Side-chain swaps in a minibinder against ribosomal protein S18-alanine N-acetyltransferase

The target is bacterial ribosomal protein S18-alanine N-acetyltransferase: MPDHLSAENIHSAIRGLDSRLEDDSDERFSVEPMKPADLAQVLAIERESFDSPWSKSSFEAELGKSYAGLRVARIKGGDHIGPVLGYICFWLVADELQITNLAVHPEFRHRSIGWQLLVDAFQFGKAAGARLAVLEVGRSNKAARALYEKLGFVVVHKRPCYYPESREDGLVMELNPIVS

The starting binder, which serves as the first template, is: SMTKAELIQMMKEIRAGIIKQLDAAVEPDNIARLQKLLDEVTALIAEAQVSDDMDNLKNRLRSIAFRFQHVPVED

All structures and outcomes described here are computed predictions, and binding has not been measured.

1. The first design puts serine in place of Gln69, a residue of the binder's third helix that rests against target Trp91 and Thr100 and hydrogen bonds to Gln98. The swap is predicted to be neutral, and the template is unchanged. Serine keeps only the Trp91 contact. Elsewhere, binder Arg62 loses its salt bridge to target Glu96, but new interactions may compensate, including a salt bridge from binder Lys58 to target Asp95.

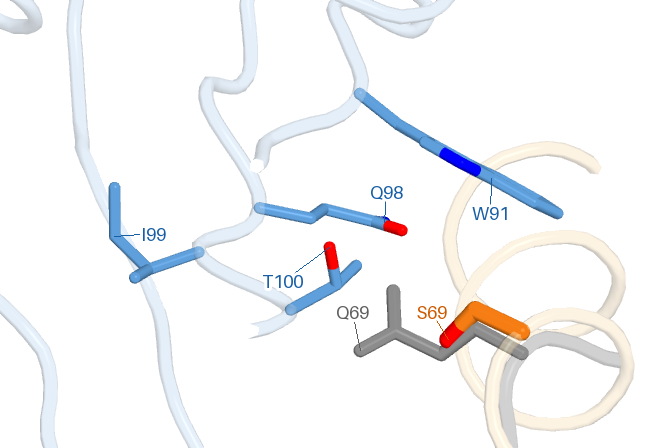
Serine (orange) in place of Gln69 (gray), with target Trp91, Gln98, Ile99 and Thr100 in blue. Each close-up shows one of several predicted models, with close polar atoms joined by dashes; the discussion ignores those that don't recur across predictions.

2. In the first helix, aspartate is tried in place of Glu13, which hydrogen bonds to target Ser66. Predicted binding is about the same, so the template keeps glutamate. Aspartate preserves the bond and also meets target Tyr67, suggesting that either length of acidic side chain can serve here.

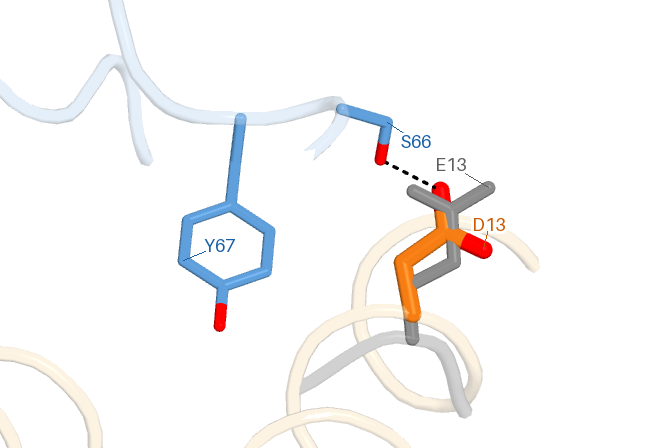
Aspartate in place of Glu13, beside target Ser66 and Tyr67.

3. Leucine goes in place of Asp29, a second-helix residue that only grazes target Tyr163. This design is predicted to bind worse and is set aside. The leucine makes no lasting contact with the target, and the contacts offer no clear explanation for the loss.

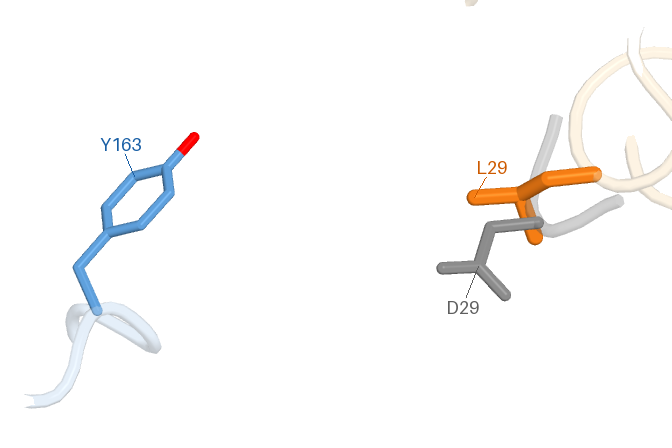
Leucine in place of Asp29, with target Tyr163.

4. Phenylalanine is introduced in place of Leu61, which lies in the third helix against target Val93. The swap is predicted to be deleterious. The ring touches target Val93 and Ala94, while target Trp91 loses its contact with binder Ala65 and meets binder Ile14 instead. The bulkier residue may alter how the helices sit on this hydrophobic patch.

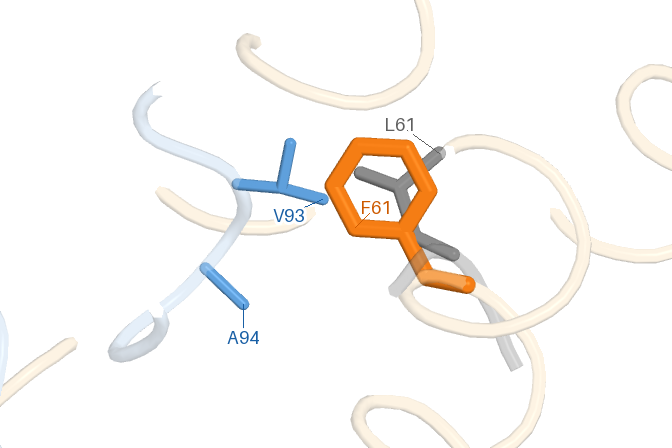
Phenylalanine in place of Leu61, near target Val93 and Ala94.

5. This design has isoleucine in place of Gln69, the residue that contacts target Trp91, Gln98 and Thr100. It is predicted to bind far worse, and no reliable placement on the target emerges. Since serine also gives up the glutamine's hydrogen bond without penalty, the likelier problem is a rigid, β-branched, nonpolar side chain in a partly polar site.

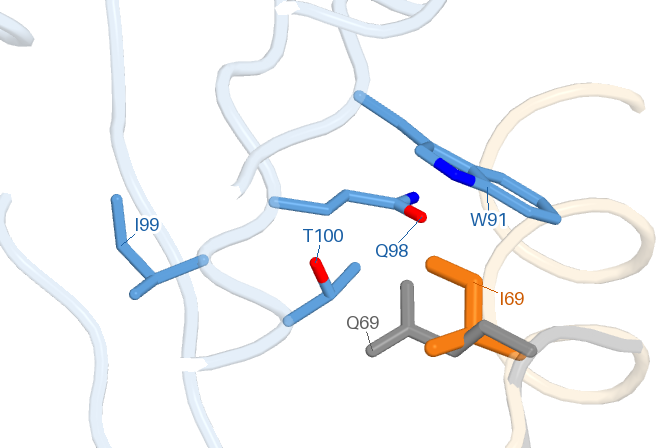
Isoleucine in place of Gln69, overlaid on the template's pose with target Trp91, Gln98, Ile99 and Thr100.

6. Tyrosine stands in place of His70, a third-helix residue that leans on target Glu136 and hydrogen bonds to it. The swap is predicted to destabilize the complex severely. The binder shifts, with the tyrosine lying against target Tyr162 and no longer engaging Glu136. The longer ring probably cannot put its polar group where histidine does.

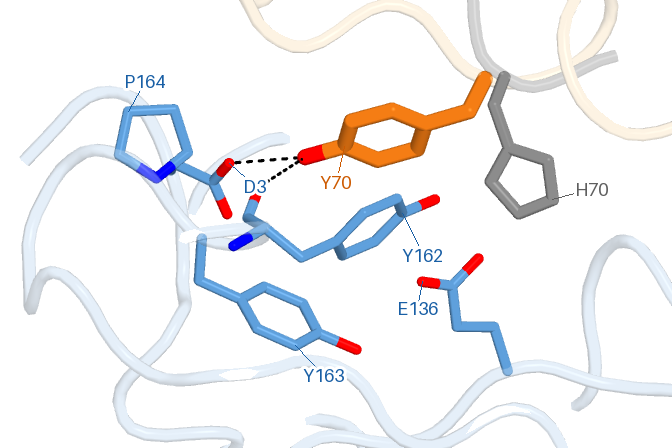
Tyrosine in place of His70, among target Glu136, Tyr162, Tyr163 and Pro164.

7. Also in the third helix, aspartate is put in place of Phe68, whose ring lies against target Trp91. The predicted effect is strongly deleterious, and the binder's position becomes uncertain. A short, charged side chain is presumably a poor partner for tryptophan, as it offers little nonpolar surface and is costly to remove from water.

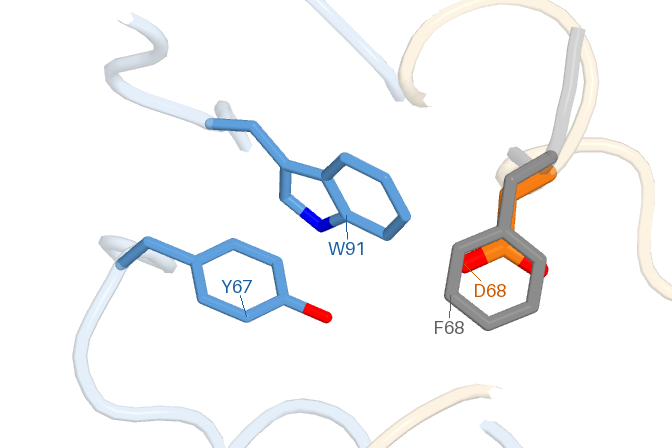
Aspartate in place of Phe68, with target Tyr67 and Trp91.

8. Leucine is tried in place of Ala65, whose methyl group projects from the third helix onto target Trp91 and Val93. Much worse binding is predicted, with no well-defined arrangement of the complex. The helix seems to approach the target strand too closely here to leave room for a larger residue.

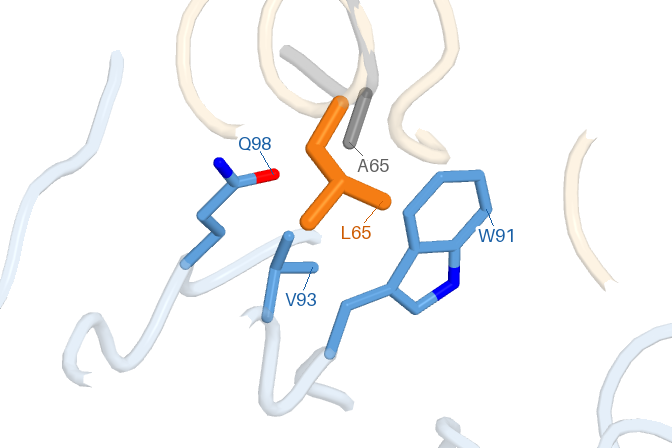
Leucine in place of Ala65, superimposed on the template's pose with target Trp91, Val93 and Gln98.

9. At the binder's C-terminus, asparagine goes in place of Asp75, which lightly brushes target Ser55 and Ser57. The design is predicted to bind worse, and the starting sequence remains the template. Asparagine does form a hydrogen bond to Ser57, so the contacts do not account for the result, although the lost negative charge may matter.

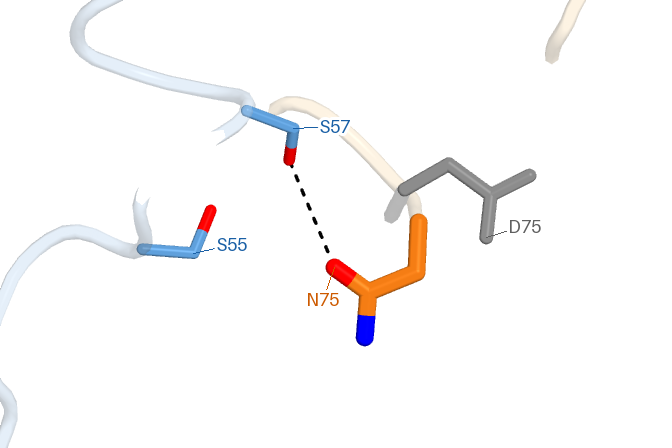
Asparagine in place of Asp75, near target Ser55 and Ser57.

10. Glutamine is introduced in place of Met10, a first-helix residue resting on target Val93 and Ala94. The swap is predicted to be beneficial, and this design becomes the template. Glutamine still touches Val93 and now hydrogen bonds to the target backbone at Leu92 and Ala94. Binder Ile14 also reaches Val93, while binder Phe66 gains a contact with target Leu135 and a backbone hydrogen bond to target Gln98. With a reach similar to methionine's, the amide probably anchors the helix by satisfying exposed backbone groups.

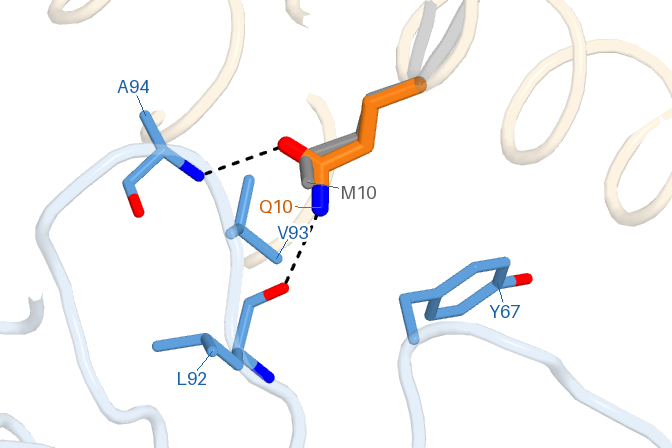
Glutamine in place of Met10, with target Tyr67, Leu92, Val93 and Ala94.

11. On the Gln10 template, leucine is put in place of Ile14, which spans target Tyr67 and Val93 from the first helix. This is predicted to destabilize the complex greatly. Leucine retains Tyr67, but both it and binder Gln10 lose touch with Val93. Because the two side chains are isomers, the fit appears to depend on where the chain branches.

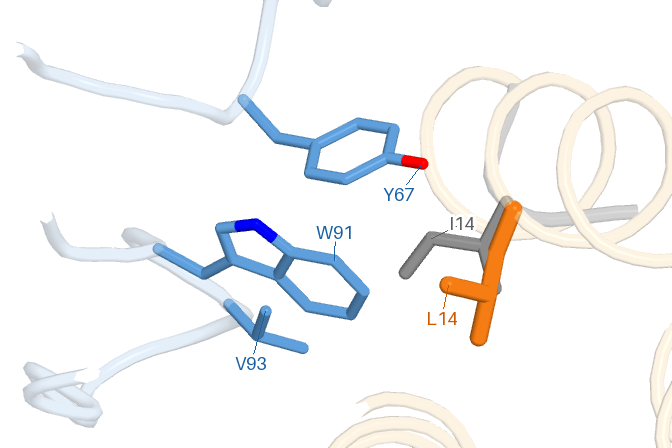
Leucine in place of Ile14, beside target Tyr67, Trp91 and Val93.

12. The next design has leucine in place of Phe66, a third-helix residue that covers target Gln98, Val134, Leu135 and Val172. It is predicted to bind worse. Leucine touches only Gln98, and the backbone hydrogen bond to that residue disappears. A broad aromatic ring is probably needed to reach the hydrophobic residues on the neighbouring strands.

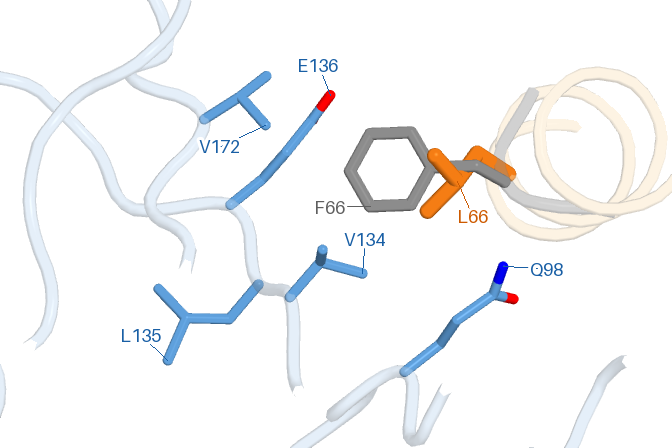
Leucine in place of Phe66, with target Gln98, Val134, Leu135, Glu136 and Val172.

13. Isoleucine goes in place of Ala65, the binder residue facing target Trp91 and Val93. The swap is predicted to be highly deleterious. Those contacts survive, but binder Arg62 and Phe66 lose their backbone hydrogen bonds to target Gln98, and binder Gln10 loses its bond to target Leu92. As with leucine at this position, the added bulk likely holds the helix away from the target.

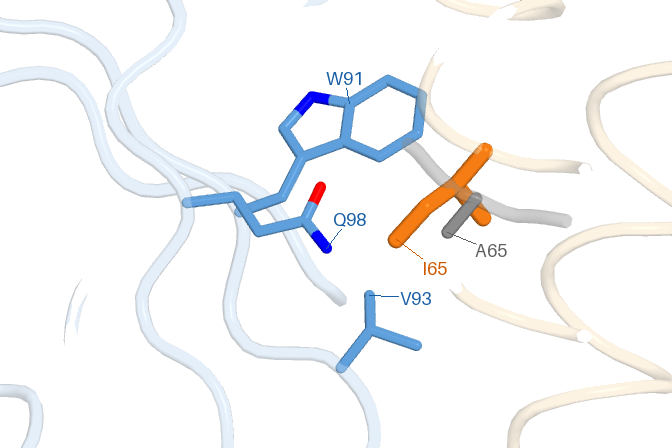
Isoleucine in place of Ala65, near target Trp91, Val93 and Gln98.

14. Methionine is tried in place of Leu61, which sits against target Val93. Binding is predicted to be far worse. Methionine maintains that contact, yet binder Ile14 parts from Val93 and binder Phe66 loses its backbone bond to target Gln98. Leucine's compact, branched shape may support the surrounding interface in a way that a flexible chain does not.

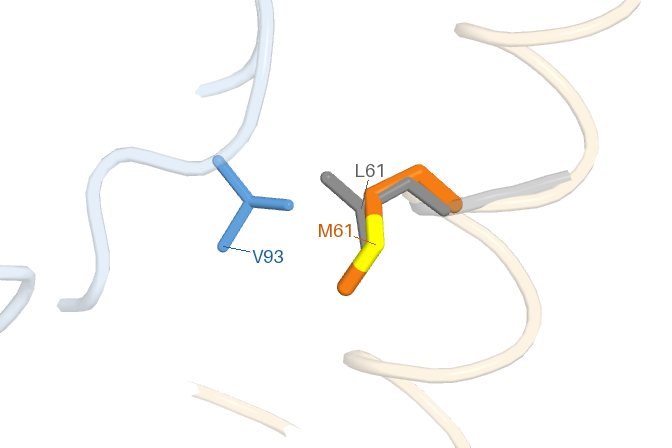
Methionine in place of Leu61, with target Val93.

15. Phenylalanine in place of Leu61, the neighbour of target Val93, is now examined with Gln10 present. The swap is predicted to destabilize the complex, and the template keeps leucine. The ring touches Val93, but binder Gln10 and Ile14 no longer do, and Gln10 loses its bond to the backbone of target Leu92. Since methionine also fares poorly, shape seems to matter here more than size alone.

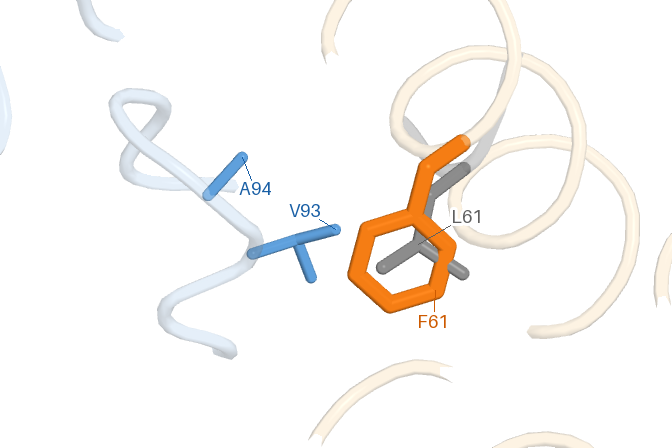
Phenylalanine in place of Leu61, shown with target Val93 and Ala94.

16. Aspartate is introduced in place of Gly17, a first-helix residue in only marginal contact with target Tyr67. The design is predicted to bind better and becomes the template. Aspartate lies against Lys65 and Tyr67 in a target loop and hydrogen bonds to Tyr67. It probably fills a gap left by glycine, and its charge may suit the nearby lysine, although no salt bridge is seen.

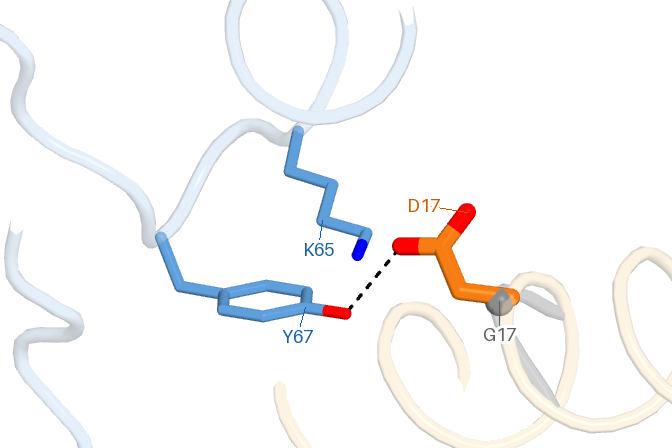
Aspartate in place of Gly17, beside target Lys65 and Tyr67.

The best design overall carries glutamine in place of Met10 and aspartate in place of Gly17. Its interface is modelled with confidence, and it is predicted to bind far better than the starting binder. Its sequence is: SMTKAELIQQMKEIRADIIKQLDAAVEPDNIARLQKLLDEVTALIAEAQVSDDMDNLKNRLRSIAFRFQHVPVED

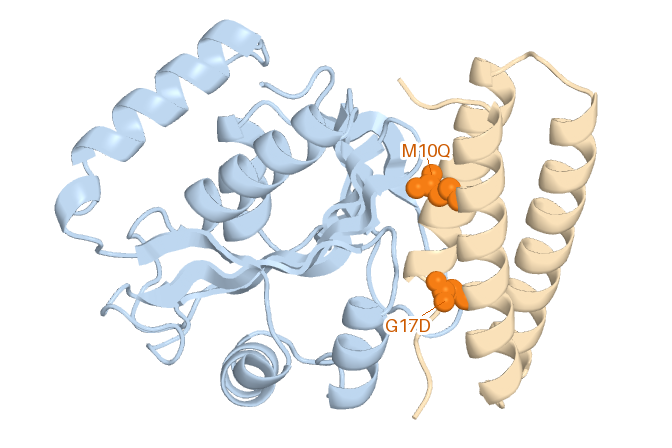
The whole final complex, with the target in pale blue, the binder in pale orange and the Gln10 and Asp17 side chains as orange spheres.

The predictions favor a binder whose first and third helices fit closely around target Trp91 and Val93. This hydrophobic centre calls for a small residue at binder position 65, isoleucine at 14, leucine at 61 and a nonpolar ring at 68, with Phe66 extending toward target Val134, Leu135 and Val172. The predicted gains come from polar side chains on the first helix, where an amide at 10 pairs with the target backbone and aspartate at 17 engages the target's Lys65–Tyr67 loop. Binder His70 is favored opposite target Glu136, and binder Arg62 forms salt bridges with target Asp95 and Glu96, although no swap tests its contribution.

Binder position 13 accepts either acidic residue, and position 69 accepts glutamine or serine but not isoleucine. The predictions argue against adding bulk at 65, placing an acid at 68, shrinking Phe66, enlarging His70, or removing the aspartates at 29 and 75. They also disfavor even conservative hydrophobic swaps at 14 and 61, where a new side chain can keep touching the target while its neighbours lose their hold.